The surface this binder covers is one face of a small protein, where a helix lies beside the exposed edge of a β-sheet and charged side chains surround a modest hydrophobic patch. The target is a TusA family sulfurtransferase from Bacillota, possibly one domain of it, and the binder is a nanobody of 126 residues. The structures are computed rather than measured, as is every verdict on whether a swap strengthens, weakens or maintains binding.

The target sequence is: MIKINCFGDICPVPILKINKELPKLRSGETLEVVCDHGCVVESIRDKYQHCDVTIEEVMNGVWEIHIIKN

The starting nanobody is: QVQLVESGGGLVQAGDSLRLSCAASGRSASDADMAWFRQAPGKEREFVAAIDYRGRIRYYADSVRGRFTISKDNAKNTVNLRMNSLKSEDTAIYYCAAVVGAHWELLKREPIYSYWGQGTQVTVSS

This is the structural model for those sequences.
Amino acid sequence: MIKINCFGDICPVPILKINKELPKLRSGETLEVVCDHGCVVESIRDKYQHCDVTIEEVMNGVWEIHIIKN
Amino acid sequence: QVQLVESGGGLVQAGDSLRLSCAASGRSASDADMAWFRQAPGKEREFVAAIDYRGRIRYYADSVRGRFTISKDNAKNTVNLRMNSLKSEDTAIYYCAAVVGAHWELLKREPIYSYWGQGTQVTVSS
């Protein structure tokens, strides 16, 4: 599992970070993203809609997102 | 239109686990975001957990985070609340609620929910 810290990042920065790291994963591995802006959550939902993506608000305004590489 | 039926409540001891289920039926059941609220005697109803209609976005109240897990079985339109490490403070009537067409950021907000189950009692004794 690779973890990306996106605190303070706004679009498109988190998407760029994900696109850099996701190719390094094997099939079935997880990329974990932690962010604090709702626009990032919306962008991930949109751009990775064909991946297995789960999202949890882990505290007010903070999201933990898991993208499982196919 | 969504109809909701809760099940799984009961009397347990502190530290035990319990699983609540909420079965959704009706024309819009597969499109419904769903949540659990609870009301202890003499208290206002409070948010417990929510999950979006696809089962991908989850929310928890701070008081239950790490102990409760919400999940959805899309094939059955059923949402489950697994409650671990139960405390006497978890004693309440637990209500399932649903909404269609809400923005995903609003799922902790009680006023958005249009459909409600009858409630199921959970009692945690010392």
């Amino acid at each position: 599992m690779i973890k990306i810290n996106c605190f303070g990042d706004i679009c498109p920065v988190p998407i760029l970070k994900i696109n850099k790291e996701l190719p390094k994963l094997r099939s079935g591995e997880t990329l974990e993203v932690v962010c604090d802006h709702g626009c990032v959550v919306e962008s991930i939902r949109d751009k990775y809609q064909h991946c297995d993506v789960t999202i949890e608000e882990v505290m007010n305004g903070v999201w933990e997102i898991h993208i499982i590489k196919n | 239109q969504v109809q909701l039926v809760e099940s799984g409540g009961g009397l347990v001891q502190a530290g035990d686990s319990l699983r609540l289920s909420c079965a959704a039926s009706g024309r819009s059941a597969s499109d419904a975001d769903m949540a659990w609220f609870r009301q202890a005697p003499g208290k206002e109803r409070e948010f417990v957990a929510a999950i979006d209609y696809r089962g991908r976005i989850r929310y928890y109240a701070d008081s239950v985070r790490g102990r409760f897990t919400i999940s959805k079985d899309n094939a059955k339109n059923t949402v489950n609340l697994r409650m671990n490490s139960l405390k006497s403070e978890d004693t309440a009537i637990y209500y399932c609620a649903a909404v269609v067409g809400a923005h995903w950021e609003l799922l902790k907000r009680e006023p958005i929910y249009s459909y409600w189950g009858q409630g199921t009692q959970v009692t945690v004794s010392s």

Numbering runs sequentially along each chain, with no antibody scheme. In the starting model, the nanobody's CDR2 lies along the target strand that carries Ile55, Glu56 and Glu57, with framework residues Tyr60 and Arg65 extending the contact. CDR3 reaches the target's helix at Gly38, Val41 and Glu42, along with the nearby Trp63. Each step makes one swap in the best design so far, which I call the parent sequence.

We begin in CDR2 with Tyr59→Met, a variant that will presumably bind about as well as the parent sequence. The tyrosine rests against the target's Glu57, and methionine keeps that contact while also reaching the target's Trp63. The binder's Ile57 picks up Trp63 too, and its Arg65 gains a salt bridge to Glu57 and a contact with the target's own Met59. A flexible hydrophobic chain seems able to stand in for the ring, but the extra contacts bring no predicted advantage, so tyrosine stays.

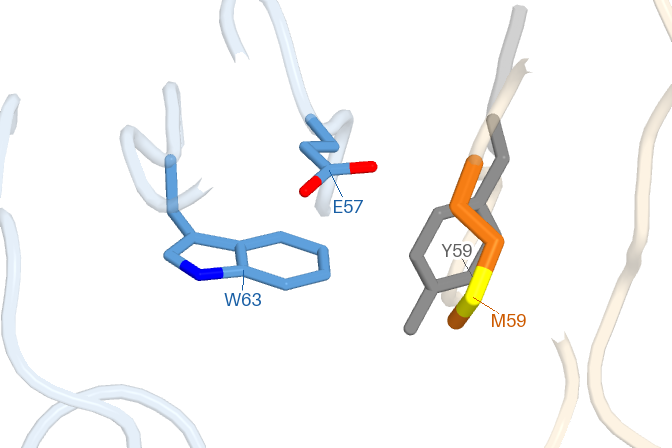
Tyr59→Met beside the target's Glu57 and Trp63, with the old side chain in gray, the new one in orange and target residues in blue. Here and below, any dashes link polar atoms that lie close in one sampled model; the discussion ignores those that don't recur across predictions.

Glu105→Gly, in CDR3, is predicted to hinder binding severely. The glutamate only grazes the target's Gly38 and Trp63, yet the glycine variant has no reliable placement on the target. Such light contacts do not explain so large a loss. Glycine may give the loop too much freedom, though that is only an inference.

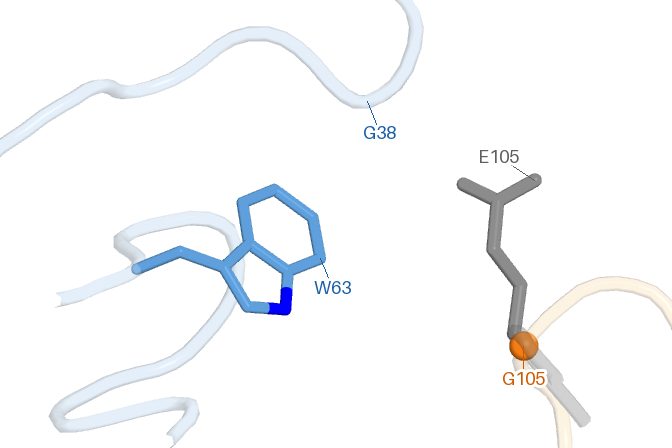
Glu105→Gly, overlaid on the parent's pose, near the target's Gly38 and Trp63.

The Glu105→Ser variant, set against the parent sequence, is a weaker binder in the prediction, though the drop is smaller than with glycine. Again no trustworthy complex emerges to show what replaces the faint contacts with the target's Gly38 and Trp63. Serine restrains the backbone more than glycine does, so flexibility is probably only part of the story, and the glutamate's length or charge may matter too. Glu105 is retained.

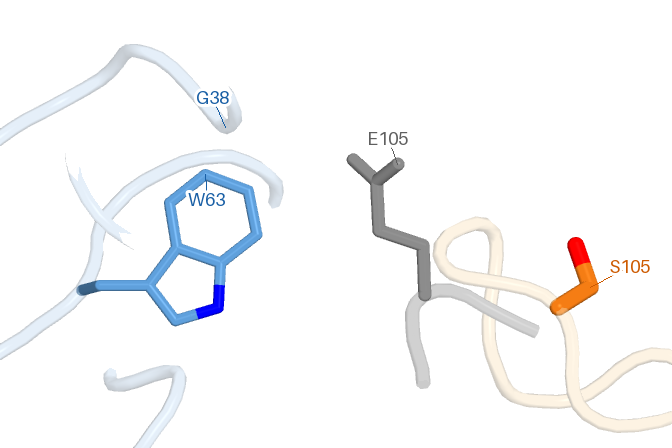
Glu105→Ser, superimposed on the parent's pose, with the target's Gly38 and Trp63.

Under Ile57→Asn, back in CDR2, the interface is expected to become much weaker. The isoleucine nestles against the target's Arg45 and Ile55, between helix and strand, and the model cannot settle the asparagine variant into a definite position. Asparagine is similar in size, but its amide needs hydrogen-bond partners, which I suspect this greasy spot does not offer.

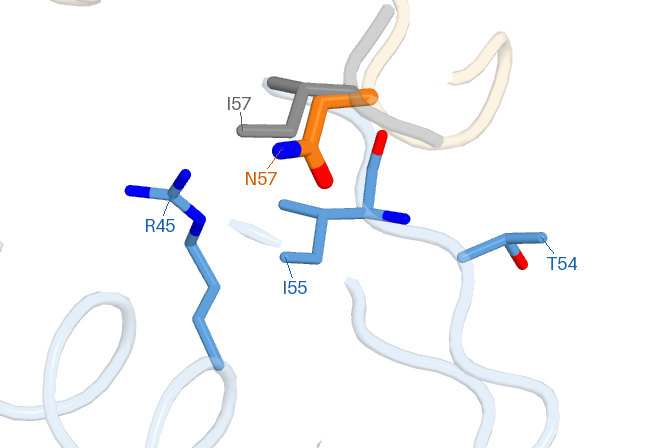
Ile57→Asn, placed on the parent's pose, among the target's Arg45, Thr54 and Ile55.

If Tyr59→Glu is engineered into the binder, the target is predicted to find it a far looser partner. A neutral ring lying on the target's Glu57 gives way to a carboxylate, and the way the two proteins meet becomes uncertain. Repulsion between the glutamates, added to the loss of nonpolar surface, is the likely cause.

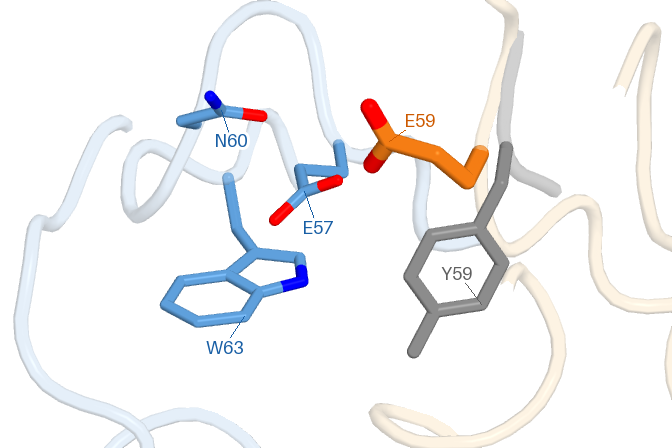
Tyr59→Glu, laid onto the parent's pose, near the target's Glu57, Asn60 and Trp63.

Relative to the parent sequence, Trp104→Ser in CDR3 weakens the computed association. The tryptophan covers the target's Gly38, Val41 and Trp63 and makes a hydrogen bond to Glu42, whereas the serine variant yields no dependable arrangement. A small hydroxyl side chain probably offers too little nonpolar surface to this part of the helix. Trp104 remains for the next step.

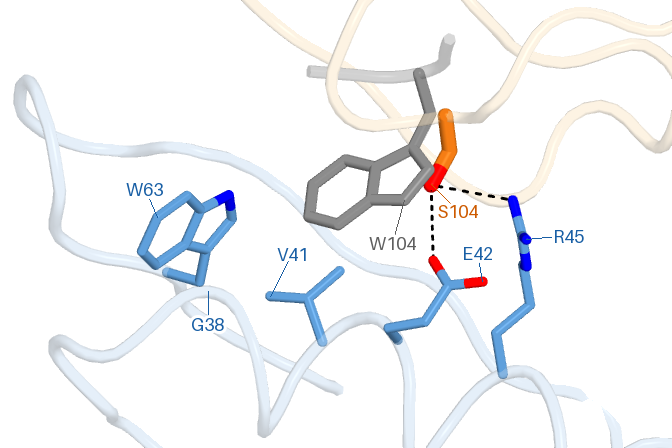
Trp104→Ser facing the target's Gly38, Val41, Glu42, Arg45 and Trp63.

The Tyr59→Ile variant will presumably bind more weakly than the parent sequence. Tyrosine's contact with the target's Glu57 is given up, and the model is too unsure of the complex to assign new ones. Since methionine is tolerated here, hydrophobicity alone appears insufficient. Isoleucine is shorter and branches close to the backbone, so it may lack the reach or shape to lie along the glutamate.

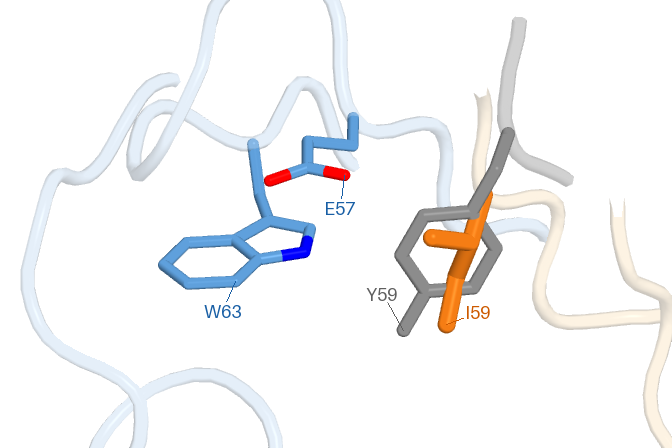
Tyr59→Ile next to the target's Glu57 and Trp63.

At the same position, Tyr59→His hinders binding in the calculation. It keeps an aromatic ring where tyrosine meets the target's Glu57, but gives no convincing docked structure. The imidazole is smaller and more polar, so taken together the swaps here suggest a need for a long, largely nonpolar side chain. The parent sequence keeps Tyr59.

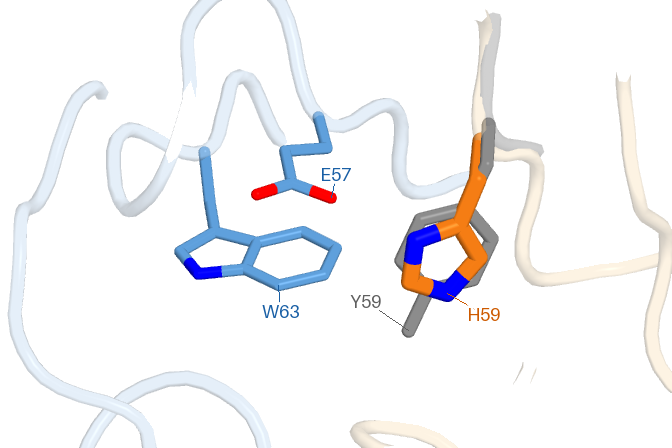
Tyr59→His alongside the target's Glu57 and Trp63.

Compared with the parent sequence, the Trp104→Asp variant is a weaker predicted binder. Its position on the target is poorly defined, so I can only reason from what tryptophan does. Aspartate would withdraw the nonpolar cover from the target's Gly38, Val41 and Trp63 and bring a negative charge near Glu42. As with serine, a polar group looks ill suited to this patch.

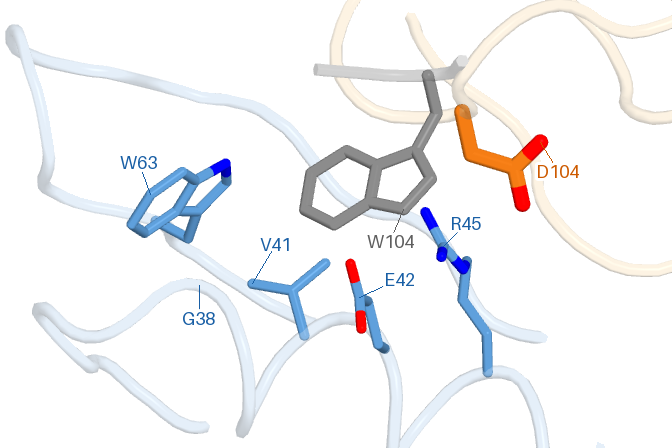
Trp104→Asp opposite the target's Gly38, Val41, Glu42, Arg45 and Trp63.

With Arg58→Glu in CDR2, the modelled interface becomes much weaker. The arginine holds the target's Ile55 and Glu57 through backbone-to-backbone hydrogen bonds, as one β-strand holds another. Glutamate could in principle make the same bonds, yet no credible binding mode is found. Its charge is the probable trouble, since this stretch of the target already carries Glu56 and Glu57. The swap is dropped.

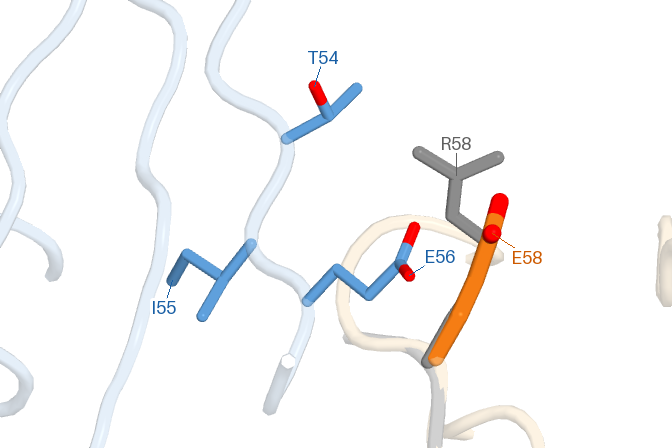
Arg58→Glu, overlaid on the parent's pose, along the target's Thr54, Ile55 and Glu56.

Put Arg56→Met into CDR2, and the target is expected to find the nanobody a tighter partner. The arginine contributes only a main-chain hydrogen bond to the target's Ile55. Methionine keeps that bond and also lays its side chain against the target's Arg45, Val53 and Ile55. It plausibly gains by burying nonpolar surface, and perhaps by removing a positive charge near Arg45. The Met56 variant becomes the parent sequence.

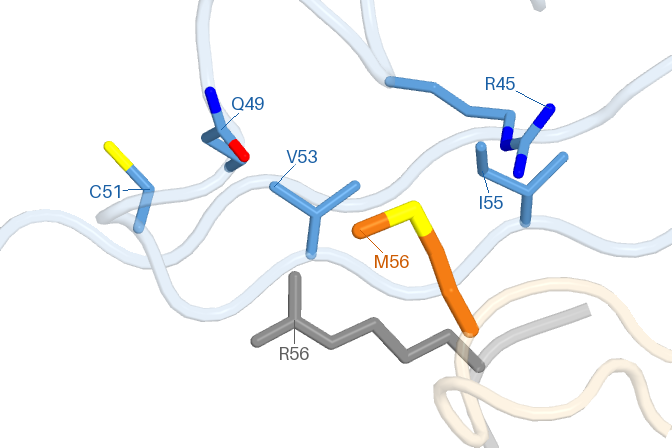
Arg56→Met among the target's Arg45, Gln49, Cys51, Val53 and Ile55.

Relative to this new parent, Met56→Gly weakens the predicted association. Glycine still makes the backbone hydrogen bond to the target's Ile55, but the side-chain contacts with Arg45, Val53 and Ile55 disappear. That supports the idea that methionine earns its place by filling this space, although glycine's extra flexibility could also contribute. Met56 stays.

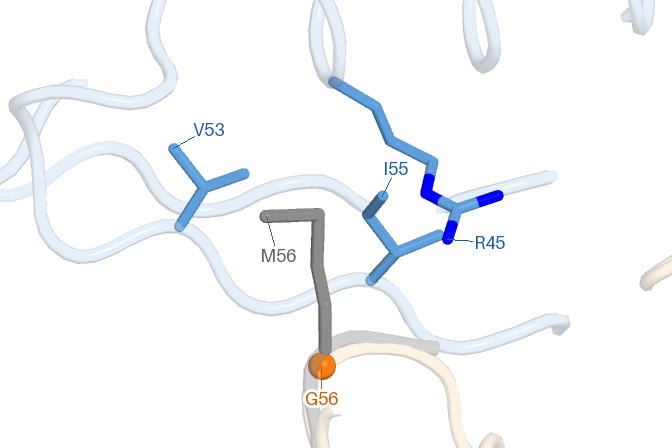
Met56→Gly beside the target's Arg45, Val53 and Ile55.

The Ile57→Ser variant will presumably show far weaker binding than the parent sequence. Serine is too short and polar to reproduce isoleucine's fit against the target's Arg45 and Ile55, and the model loses track of where the nanobody sits. With asparagine faring similarly, I read the binder's Ile57 as a hydrophobic anchor.

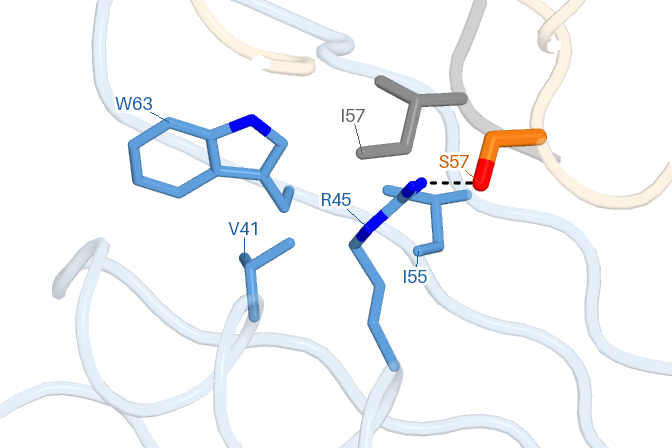
Ile57→Ser near the target's Val41, Arg45, Ile55 and Trp63.

In CDR3, Lys108→Trp is computed to hinder binding badly. The lysine forms a salt bridge with the target's Glu57, which a neutral indole cannot do, and the variant has no well-defined bound structure. Lost charge pairing and added bulk could each be responsible, and this swap cannot separate them. Lys108 is kept.

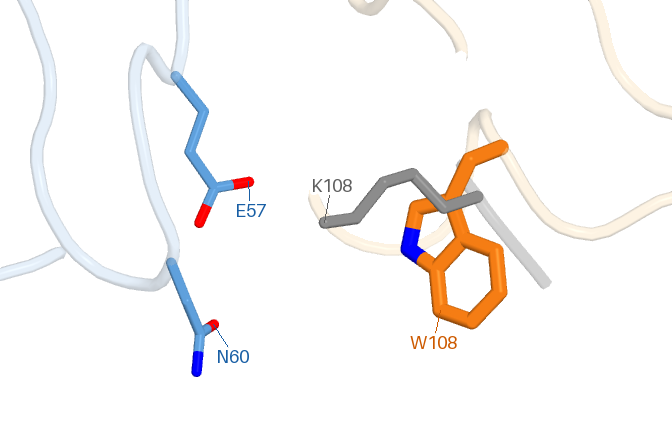
Lys108→Trp by the target's Glu57 and Asn60.

The Met56→Phe variant, set against the parent sequence, is predicted to be a weaker binder. The main-chain bond to the target's Ile55 survives, but the ring rests on Gln49 and gives up methionine's contacts with Arg45, Val53 and Ile55. The site seems to suit a slim, flexible hydrophobic chain better than a rigid ring, and methionine remains.

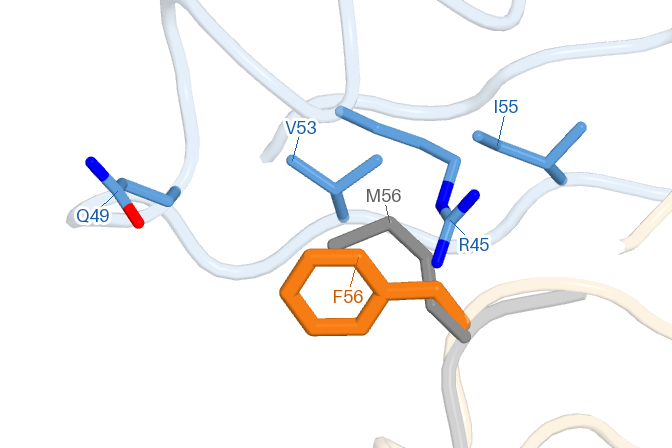
Met56→Phe with the target's Arg45, Gln49, Val53 and Ile55.

Under Arg58→Phe, the interface is expected to become stronger. The backbone hydrogen bonds to the target's Ile55 and Glu57 persist, and the ring now lies across Thr54 and Glu56, although the binder's Met56 loses its side-chain contact with Ile55. So position 58 does not appear to need a positive charge, and the earlier glutamate more likely suffers from being negative. A flat, neutral ring probably helps by covering the face of the strand. Phe58 joins Met56 in the parent sequence.

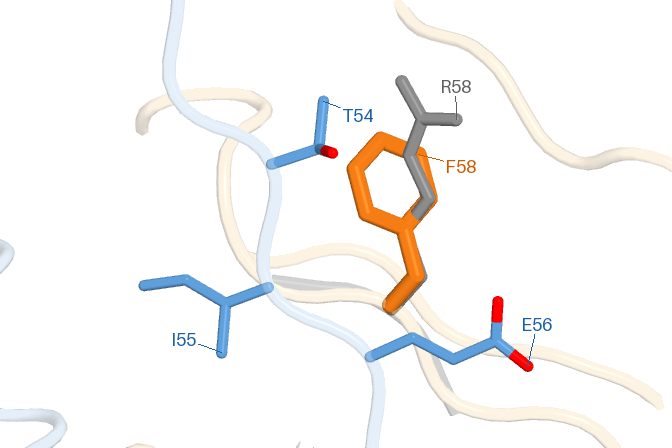
Arg58→Phe over the target's Thr54, Ile55 and Glu56.

If Trp104→Val is introduced, the target should, by the prediction, find the binder a tighter partner. In this parent the tryptophan touches the target's Gly38, Val41, Arg45 and Trp63 and hydrogen-bonds to Glu42. Valine gives up Arg45 and Trp63, but sits against Gly38, Val41 and Glu42, with a backbone hydrogen bond to Glu42. In CDR2, Tyr53 now meets the target's Arg45, Arg54 hydrogen-bonds to Gln49 and Ile57 reaches Val41, while Phe58 slips off Thr54. I infer that a compact hydrophobic group lets CDR2 settle closer to the helix. Serine and aspartate are small too, so nonpolar character seems to matter, though they were tried before Met56 and Phe58 were present. Valine is carried forward.

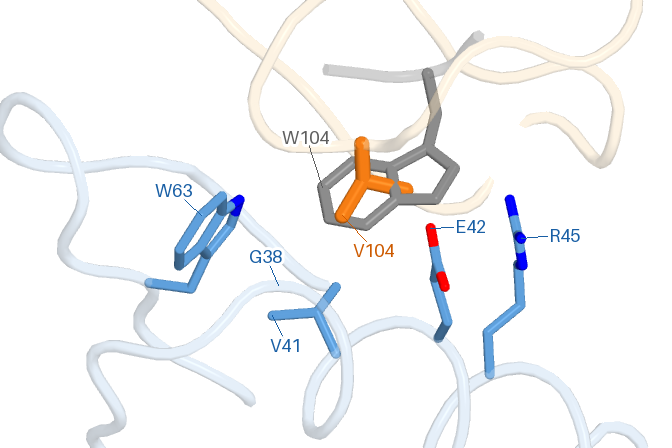
Trp104→Val facing the target's Gly38, Val41, Glu42, Arg45 and Trp63.

The best design overall thus combines Arg56→Met, Arg58→Phe and Trp104→Val. It is predicted to bind far better than the starting nanobody, and its interface is modelled with confidence.

Its sequence is: QVQLVESGGGLVQAGDSLRLSCAASGRSASDADMAWFRQAPGKEREFVAAIDYRGMIFYYADSVRGRFTISKDNAKNTVNLRMNSLKSEDTAIYYCAAVVGAHVELLKREPIYSYWGQGTQVTVSS

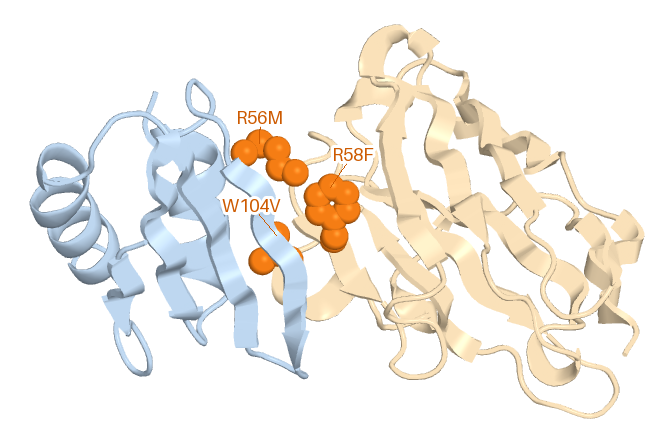
The whole final complex, with the target in pale blue, the nanobody in pale orange and the side chains that differ from the start as orange spheres.

What the predictions favor against this target is a CDR2 backbone paired with the target's Ile55 and Glu57, supported by well-fitted nonpolar side chains. On the binder, that means a flexible methionine at 56 against the target's Arg45 and Val53, isoleucine at 57 against Val41, Arg45 and Ile55, and phenylalanine at 58 over Glu56. Position 59 suits tyrosine or methionine along the target's Glu57, and position 104 a compact hydrophobe on the helix at Gly38, Val41 and Glu42.

Around this core, the models favor keeping the binder's Lys108, which pairs with the target's Glu57 and hydrogen-bonds to Asn60. They also favor Glu105, which ends up against the target's Trp63, despite a like charge nearby at Glu42. The final model shows salt bridges from the binder's Asp52 to the target's Arg45 and from its Arg65 to Glu56, though no swap tests them. The predictions disfavor acidic residues at binder positions 58 and 59, small polar ones at 57 and 104, isoleucine or histidine at 59, glycine or serine at 105, tryptophan at 108, and either glycine or a rigid ring in place of Met56.